# Nanobody variants against a Nocardia GRAM domain-containing protein

Target, a GRAM domain-containing protein from Nocardia: MGLWIGSPELDASEKVIWQQLANRTQGGRAVGGRLYLTGARLLFVPNHLDALTGGKRWEVSLGQVRAVGRQSPDGGLFSGGLRTRLLIETDTGTELFVIGQLDEVIEILETAVPL

Starting nanobody, numbered sequentially along the chain: QVQLVESGGGLVQAGGSLRLSCAASGRIFGFEIMGWYRQAPGKQRELVAAITVDGDTTYGDFVKGRFTISRGNAKNTVYLQMNSLSVEDTAVYYCAASNIVRWRRGTYDESDFQYWGQGTQVTVSS

In silico complex, binder last:
């Protein structure tokens, strides 16, 4: 019920290459949703409950991604900081996601992102 | 409160070997990456070697197979085995570490490392 996730709102010719459930760090909290990779961008779409409580969509064009990586736990109980997180560094800042199969996800992103 | 302490530096004759060690304290969680940089007088600091928590290694071009980075059995310890040393390897060697690892093609920049040791002198005599 709270896991319903809205549309990624893709362009007509845009196709999802890969997608996975993730928790995005937003301030001191973790926002549940889904991370999408397309030929043009990365998109995060929060689940319905998190969206209603201030969880935000996020996107970045692949050309604005500067690095992908990992951040080891920092001890944040509610932000996802007890887990190793996917790190995506962009022109506007750094994003952190708790996501399964992290090493495989990084391989996918390294292949798709022109770094 | 994180401290990196190098050891194992010193004077060695050309063709010889040294093993550097670095131990970190002050962090409960492990580092994503640890490594070694060096700086000779009048030169820029340069990457010698780095190793991730998964064991993935990167070496500076000048290493040419002579050095090996490894992690110790204890958390937050890294070693650099240096063989076939030459006068050109004379430098201060610094341990570096970060709880963040970033993949940019072909580089670990100095800014990718959050913590640095005070350095240990390696001097190679001819």

All structures and effects on binding described here are computed predictions, plausible but unmeasured.

## 1. What does N99T do to the starting nanobody?

Predicted affinity rises with N99T. In CDR3, both asparagine and threonine use their backbone to hydrogen-bond with target S72, so the local contacts do not explain the gain. The one addition is in CDR1, where binder F29 now rests against target D74. This variant becomes the parent sequence, the best design so far and the basis for further substitutions.

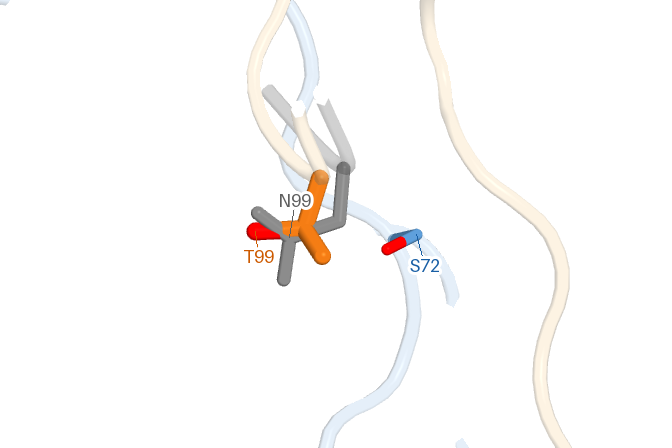
N99T is shown beside target S72, with the old side chain in gray, the new one in orange and the target in blue. Each close-up shows one of several predicted models, with close polar atoms joined by dashes; a bond that most other predictions lack is treated as absent in the text.

## 2. How does F29K/W103N/R104Y fare?

Predicted affinity falls sharply, and the variant cannot be placed reliably on the target. In the parent sequence, F29 lies against target P73, D74 and G75. In CDR3, W103 covers target V68, G69, R70, I106 and E110, while R104 forms a salt bridge with target E89. Removing two aromatic surfaces and a charge pair may be too much at once, but no single substitution can be blamed. None is kept.

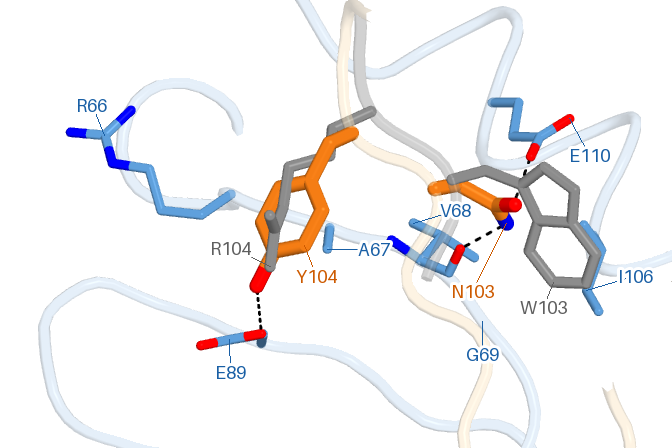
W103N and R104Y are shown with target residues including V68, E89, I106 and E110.

## 3. What follows from D54N in CDR2?

Predicted affinity holds about steady. Binder D54 forms a salt bridge with target R70 but also sits near the like charge of target D103. Neutral asparagine gives up the bridge and hydrogen-bonds to D103, while binder R104 loses its bridge to target E89. Relief from repulsion may offset the lost attraction. The parent sequence keeps D54.

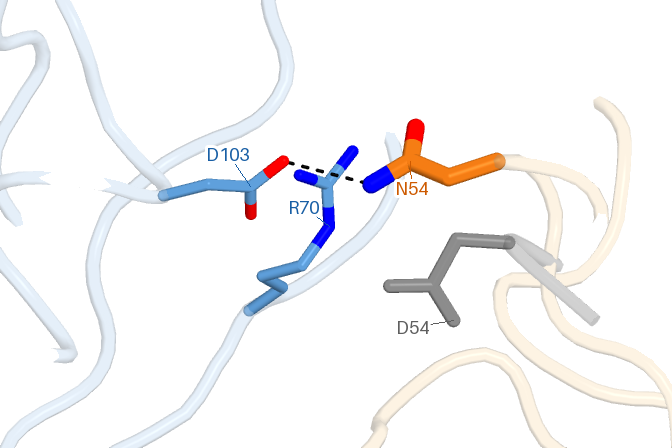
D54N is shown with target R70 and D103.

## 4. What happens with W103T?

This substitution raises predicted affinity. Tryptophan spreads across the target strand at V68 to R70 and the helix at I106 and E110. Threonine covers less, but keeps the backbone pairing with V68 and the contact with I106, and adds hydrogen bonds to E110 and the V68 backbone. A well-placed hydroxyl seems to be worth more here than bulk.

Nearby, binder R102 settles against target E89, and binder R104 trades its E89 salt bridge for contact with target L115. W103T joins N99T in the parent sequence.

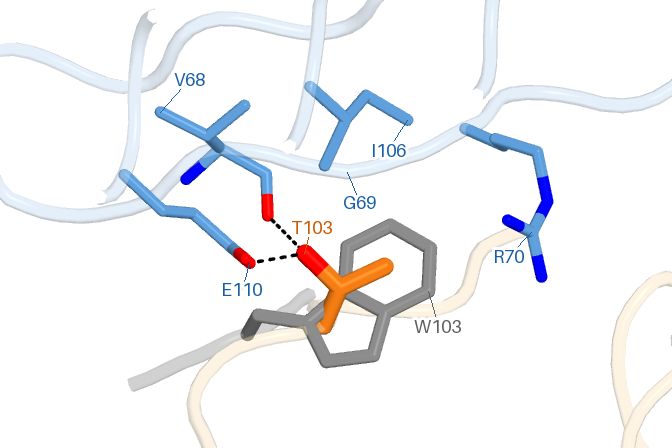
W103T is shown among target V68, G69, R70, I106 and E110.

## 5. What is the effect of T52Q?

T52Q leaves predicted affinity essentially unchanged. This CDR2 threonine has no consistent contact with the target, whereas the longer glutamine reaches target R70 with a hydrogen bond. Meanwhile, binder R104 loses touch with target L115. That loss, or the cost of ordering a flexible side chain, may cancel the new bond. T52 stays.

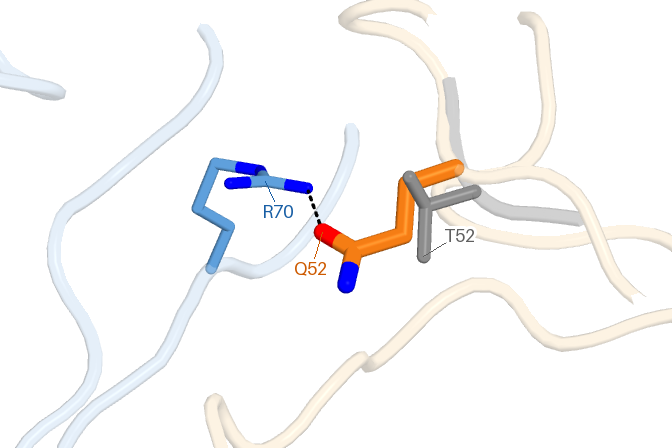
T52Q is shown beside target R70.

## 6. How does T103R compare with the parent sequence?

Predicted affinity falls. Arginine keeps the backbone pairing with target V68, lies along V68, I106 and E110, and forms a salt bridge with E110. However, it gives up the hydrogen bonds of the threonine hydroxyl. A charge pair on a long, mobile side chain apparently does not make up for them, and T103 is retained.

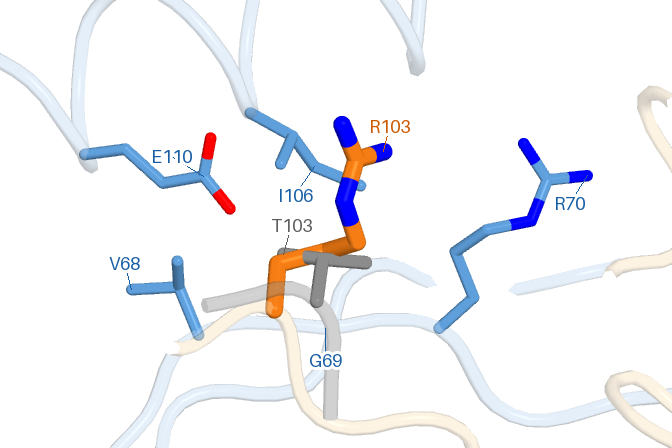
T103R is shown with target V68, G69, R70, I106 and E110.

## 7. What do D54E/I100V/R102F do together?

Together they lower predicted affinity. Binder E54 loses the salt bridge to target R70 and places its negative charge near target D103. In CDR3, the smaller V100 still touches target Q71 and L87. Binder F102 lies against target A67, L87 and E89, but cannot pair with the charge of E89 as arginine does.

Binder T103 gains some packing against target E110. The two lost salt bridges plausibly outweigh this, though their effects cannot be separated. The parent sequence stands.

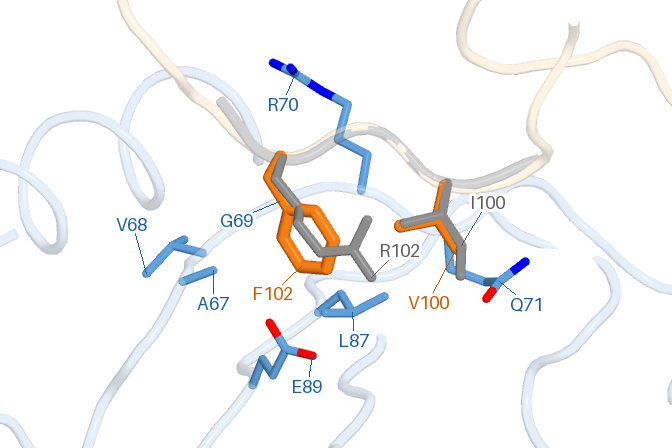
R102F and I100V are shown with target residues including A67, Q71, L87 and E89.

## 8. Where does V53S/D54N/R104H lead?

The result is a rise in predicted affinity. In CDR2, V53 has no lasting target contact, while serine hydrogen-bonds to target R70. Binder N54 rests against that same arginine in place of the aspartate's salt bridge. In CDR3, R104 touches target L115 and bonds to E110 through its backbone, whereas the compact histidine ring lies against E110, V113 and L115. Binder F29 loses contact with target D74.

D54N alone makes little difference in variant 3, which hints that the other two matter, but neither is tested separately. All three enter the parent sequence.

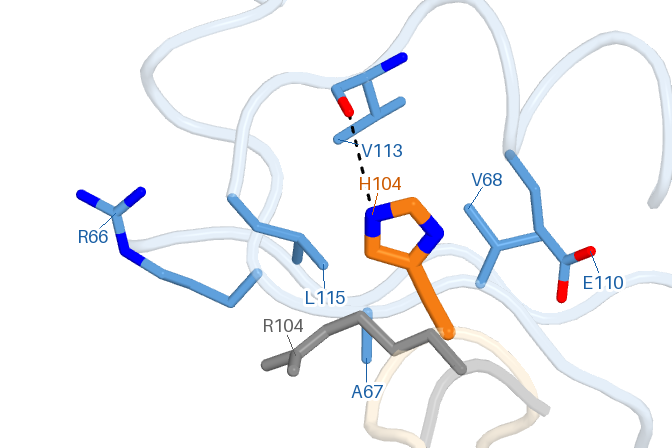
R104H is shown with target residues including E110, V113 and L115.

## 9. What does T103W do in this setting?

With tryptophan back, predicted affinity falls. The ring packs against target V68, I106 and E110, and the backbone pairing survives, but the hydroxyl's bonds to E110 and the V68 backbone disappear. This mirrors variant 4 and suggests that the preference for threonine holds even with a different neighbor at binder position 104. T103 remains.

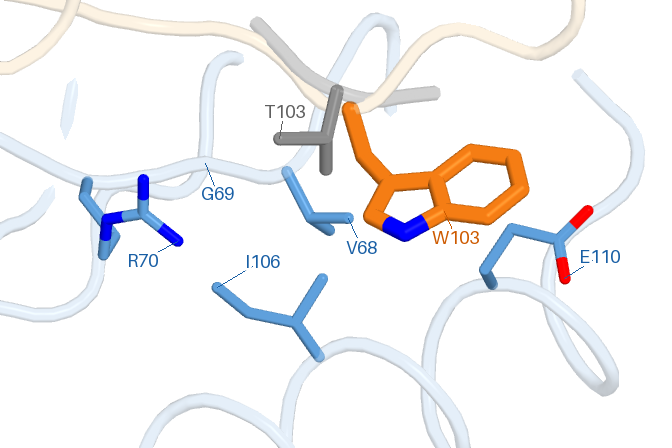
T103W is shown among target V68, G69, R70, I106 and E110.

## 10. How does the design respond to T52W/T99Y/T103H?

Predicted affinity falls steeply, and no dependable bound structure emerges. In the parent sequence, T52 only grazes target R70, T99 pairs its backbone with target S72, and T103 bonds to target V68 and E110. Three rings in place of three small threonines may crowd this close approach, although there are no new contacts to confirm that. The variant is set aside.

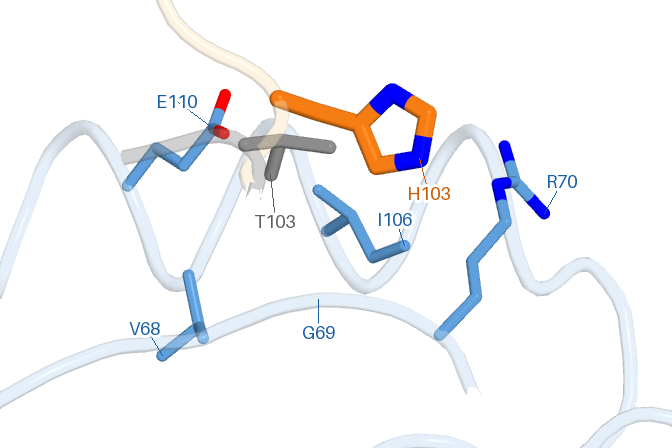
T103H is shown with target V68, G69, R70, I106 and E110.

## 11. What comes of R27H in CDR1?

R27H lowers predicted affinity. Arginine hydrogen-bonds to S72 and the backbone of P73 in a target loop, while histidine merely brushes both, probably because it lacks the reach. Binder F29 regains contact with target D74, but this does not compensate. The parent sequence keeps R27.

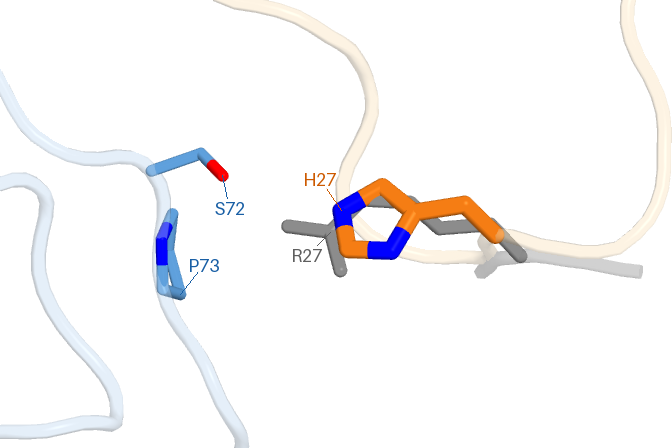
R27H is shown beside target S72 and P73.

## 12. How does R27V/V101N/H104M perform?

There is a large fall in predicted affinity. Binder V27 loses the hydrogen bonds to the target loop. In CDR3, N101 preserves the backbone pairing with target R70 but loses valine's packing against it. Binder M104 touches target A67 and E110, leaving V113 and L115.

Target R70 also loses its bonds to binder E32 and S53, and binder R102 packs less against target E89, while binder N54 gains a hydrogen bond to target D103. The losses are too widespread to assign to one substitution, and none of the three is kept.

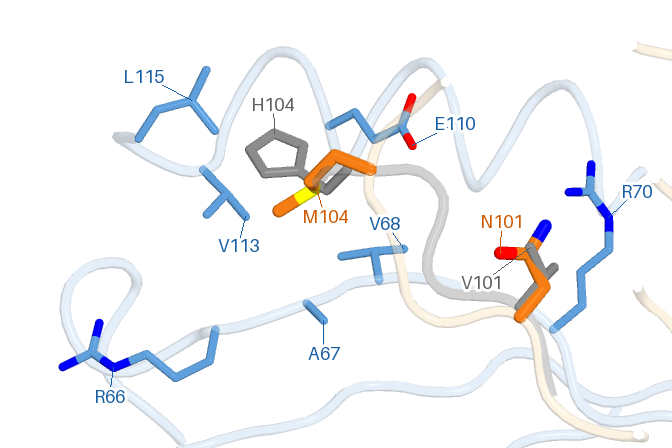
H104M and V101N are shown with target residues including A67, R70, E110, V113 and L115.

## 13. What results from T99E/R102K/T103A?

Predicted affinity falls far below that of the parent sequence, which stays in place. Binder E99 retains the backbone bonds to target S72. Binder K102 still touches target A67 and forms the salt bridge with E89, though it no longer packs against that glutamate. Binder A103 keeps the backbone pairing with target V68 and touches E110, but has no hydroxyl to offer either.

Elsewhere, binder S53 releases target R70, while binder F29 and N54 gain contacts with target D74 and D103, respectively. The missing hydroxyl is a plausible contributor, but this variant does not isolate it.

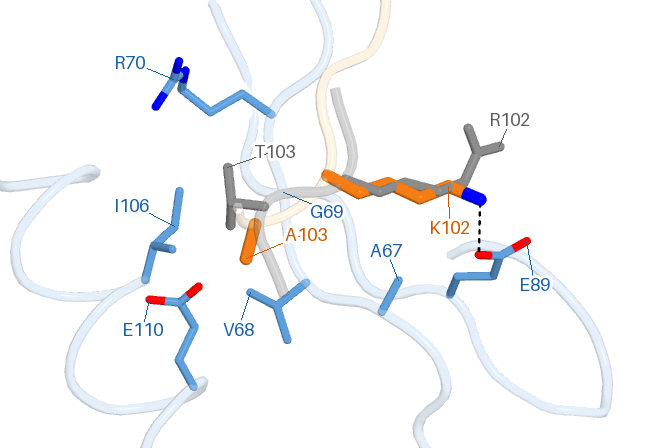
T103A and R102K are shown with target residues including A67, V68, E89 and E110.

## 14. What does E32T do in CDR1?

Predicted affinity falls sharply. Threonine touches target R70, Q71 and S72 just as glutamate does, but the salt bridge to R70 is gone, along with the hydrogen bond from binder S53 to that arginine. New contacts from binder F29 to target D74 and binder N54 to target D103 do not offset this. The negative charge appears to be what matters at this position, and E32 stays.

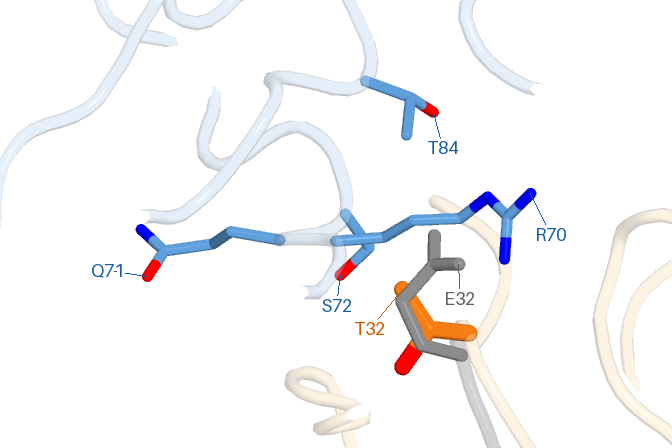
E32T is shown with target R70, Q71, S72 and T84.

## 15. How does R102G fare?

R102G brings a steep fall in predicted affinity, with no reliable placement on the target. Glycine removes the side chain that lies against target A67 and E89 and forms a salt bridge with the latter. It may also loosen CDR3 between V101 and T103, both of which pair with the target backbone. R102 is retained.

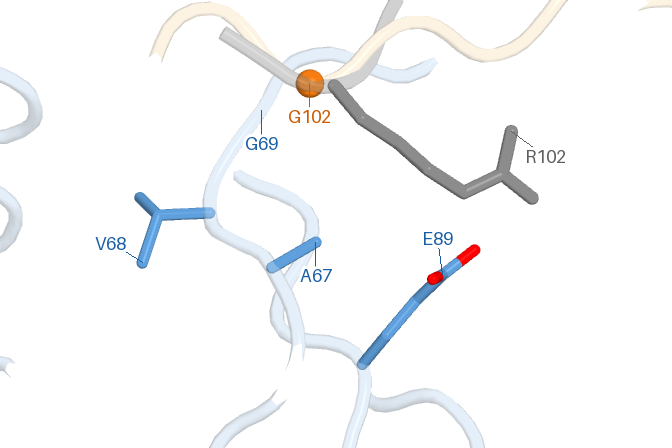
R102G is shown with target A67, V68, G69 and E89.

## What this target wants from a binder

The best design overall is variant 8, which carries V53S/D54N/N99T/W103T/R104H. Its predicted affinity is far above that of the starting nanobody, and its interface is modelled with moderate confidence.

Final sequence: QVQLVESGGGLVQAGGSLRLSCAASGRIFGFEIMGWYRQAPGKQRELVAAITSNGDTTYGDFVKGRFTISRGNAKNTVYLQMNSLSVEDTAVYYCAASTIVRTHRGTYDESDFQYWGQGTQVTVSS

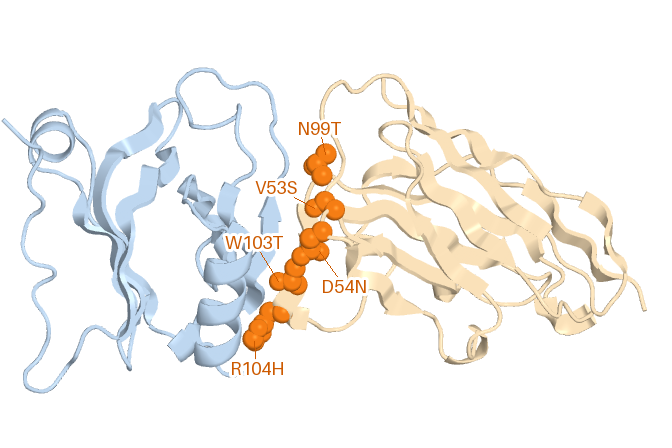
The final complex is shown with the target in pale blue, the binder in pale orange and the side chains that differ from the start as orange spheres.

The predictions favor a CDR3 that runs alongside the target strand, with the backbones of binder positions 99, 101 and 103 bonded to target S72, R70 and V68. Threonine is preferred to asparagine at 99, for unclear reasons. At 103, threonine's small, hydroxyl-bearing side chain reaches both target V68 and E110. Binder I100 and V101 supply nonpolar packing, R102 offers a long, positive partner for target E89, and H104 sets a compact ring against target E110, V113 and L115.

Outside CDR3, the models favor surrounding target R70 with an acidic residue at binder position 32 and neutral polar ones at 53 and 54, although S53, N54 and H104 show a gain only as a group. At the target loop from S72 to G75, they favor a long hydrogen-bond donor at binder position 27, with aromatic F29 alongside.

The predictions argue against removing the E32 charge or the R102 side chain, shortening R27, placing tryptophan or arginine at binder position 103, or adding several bulky rings at once.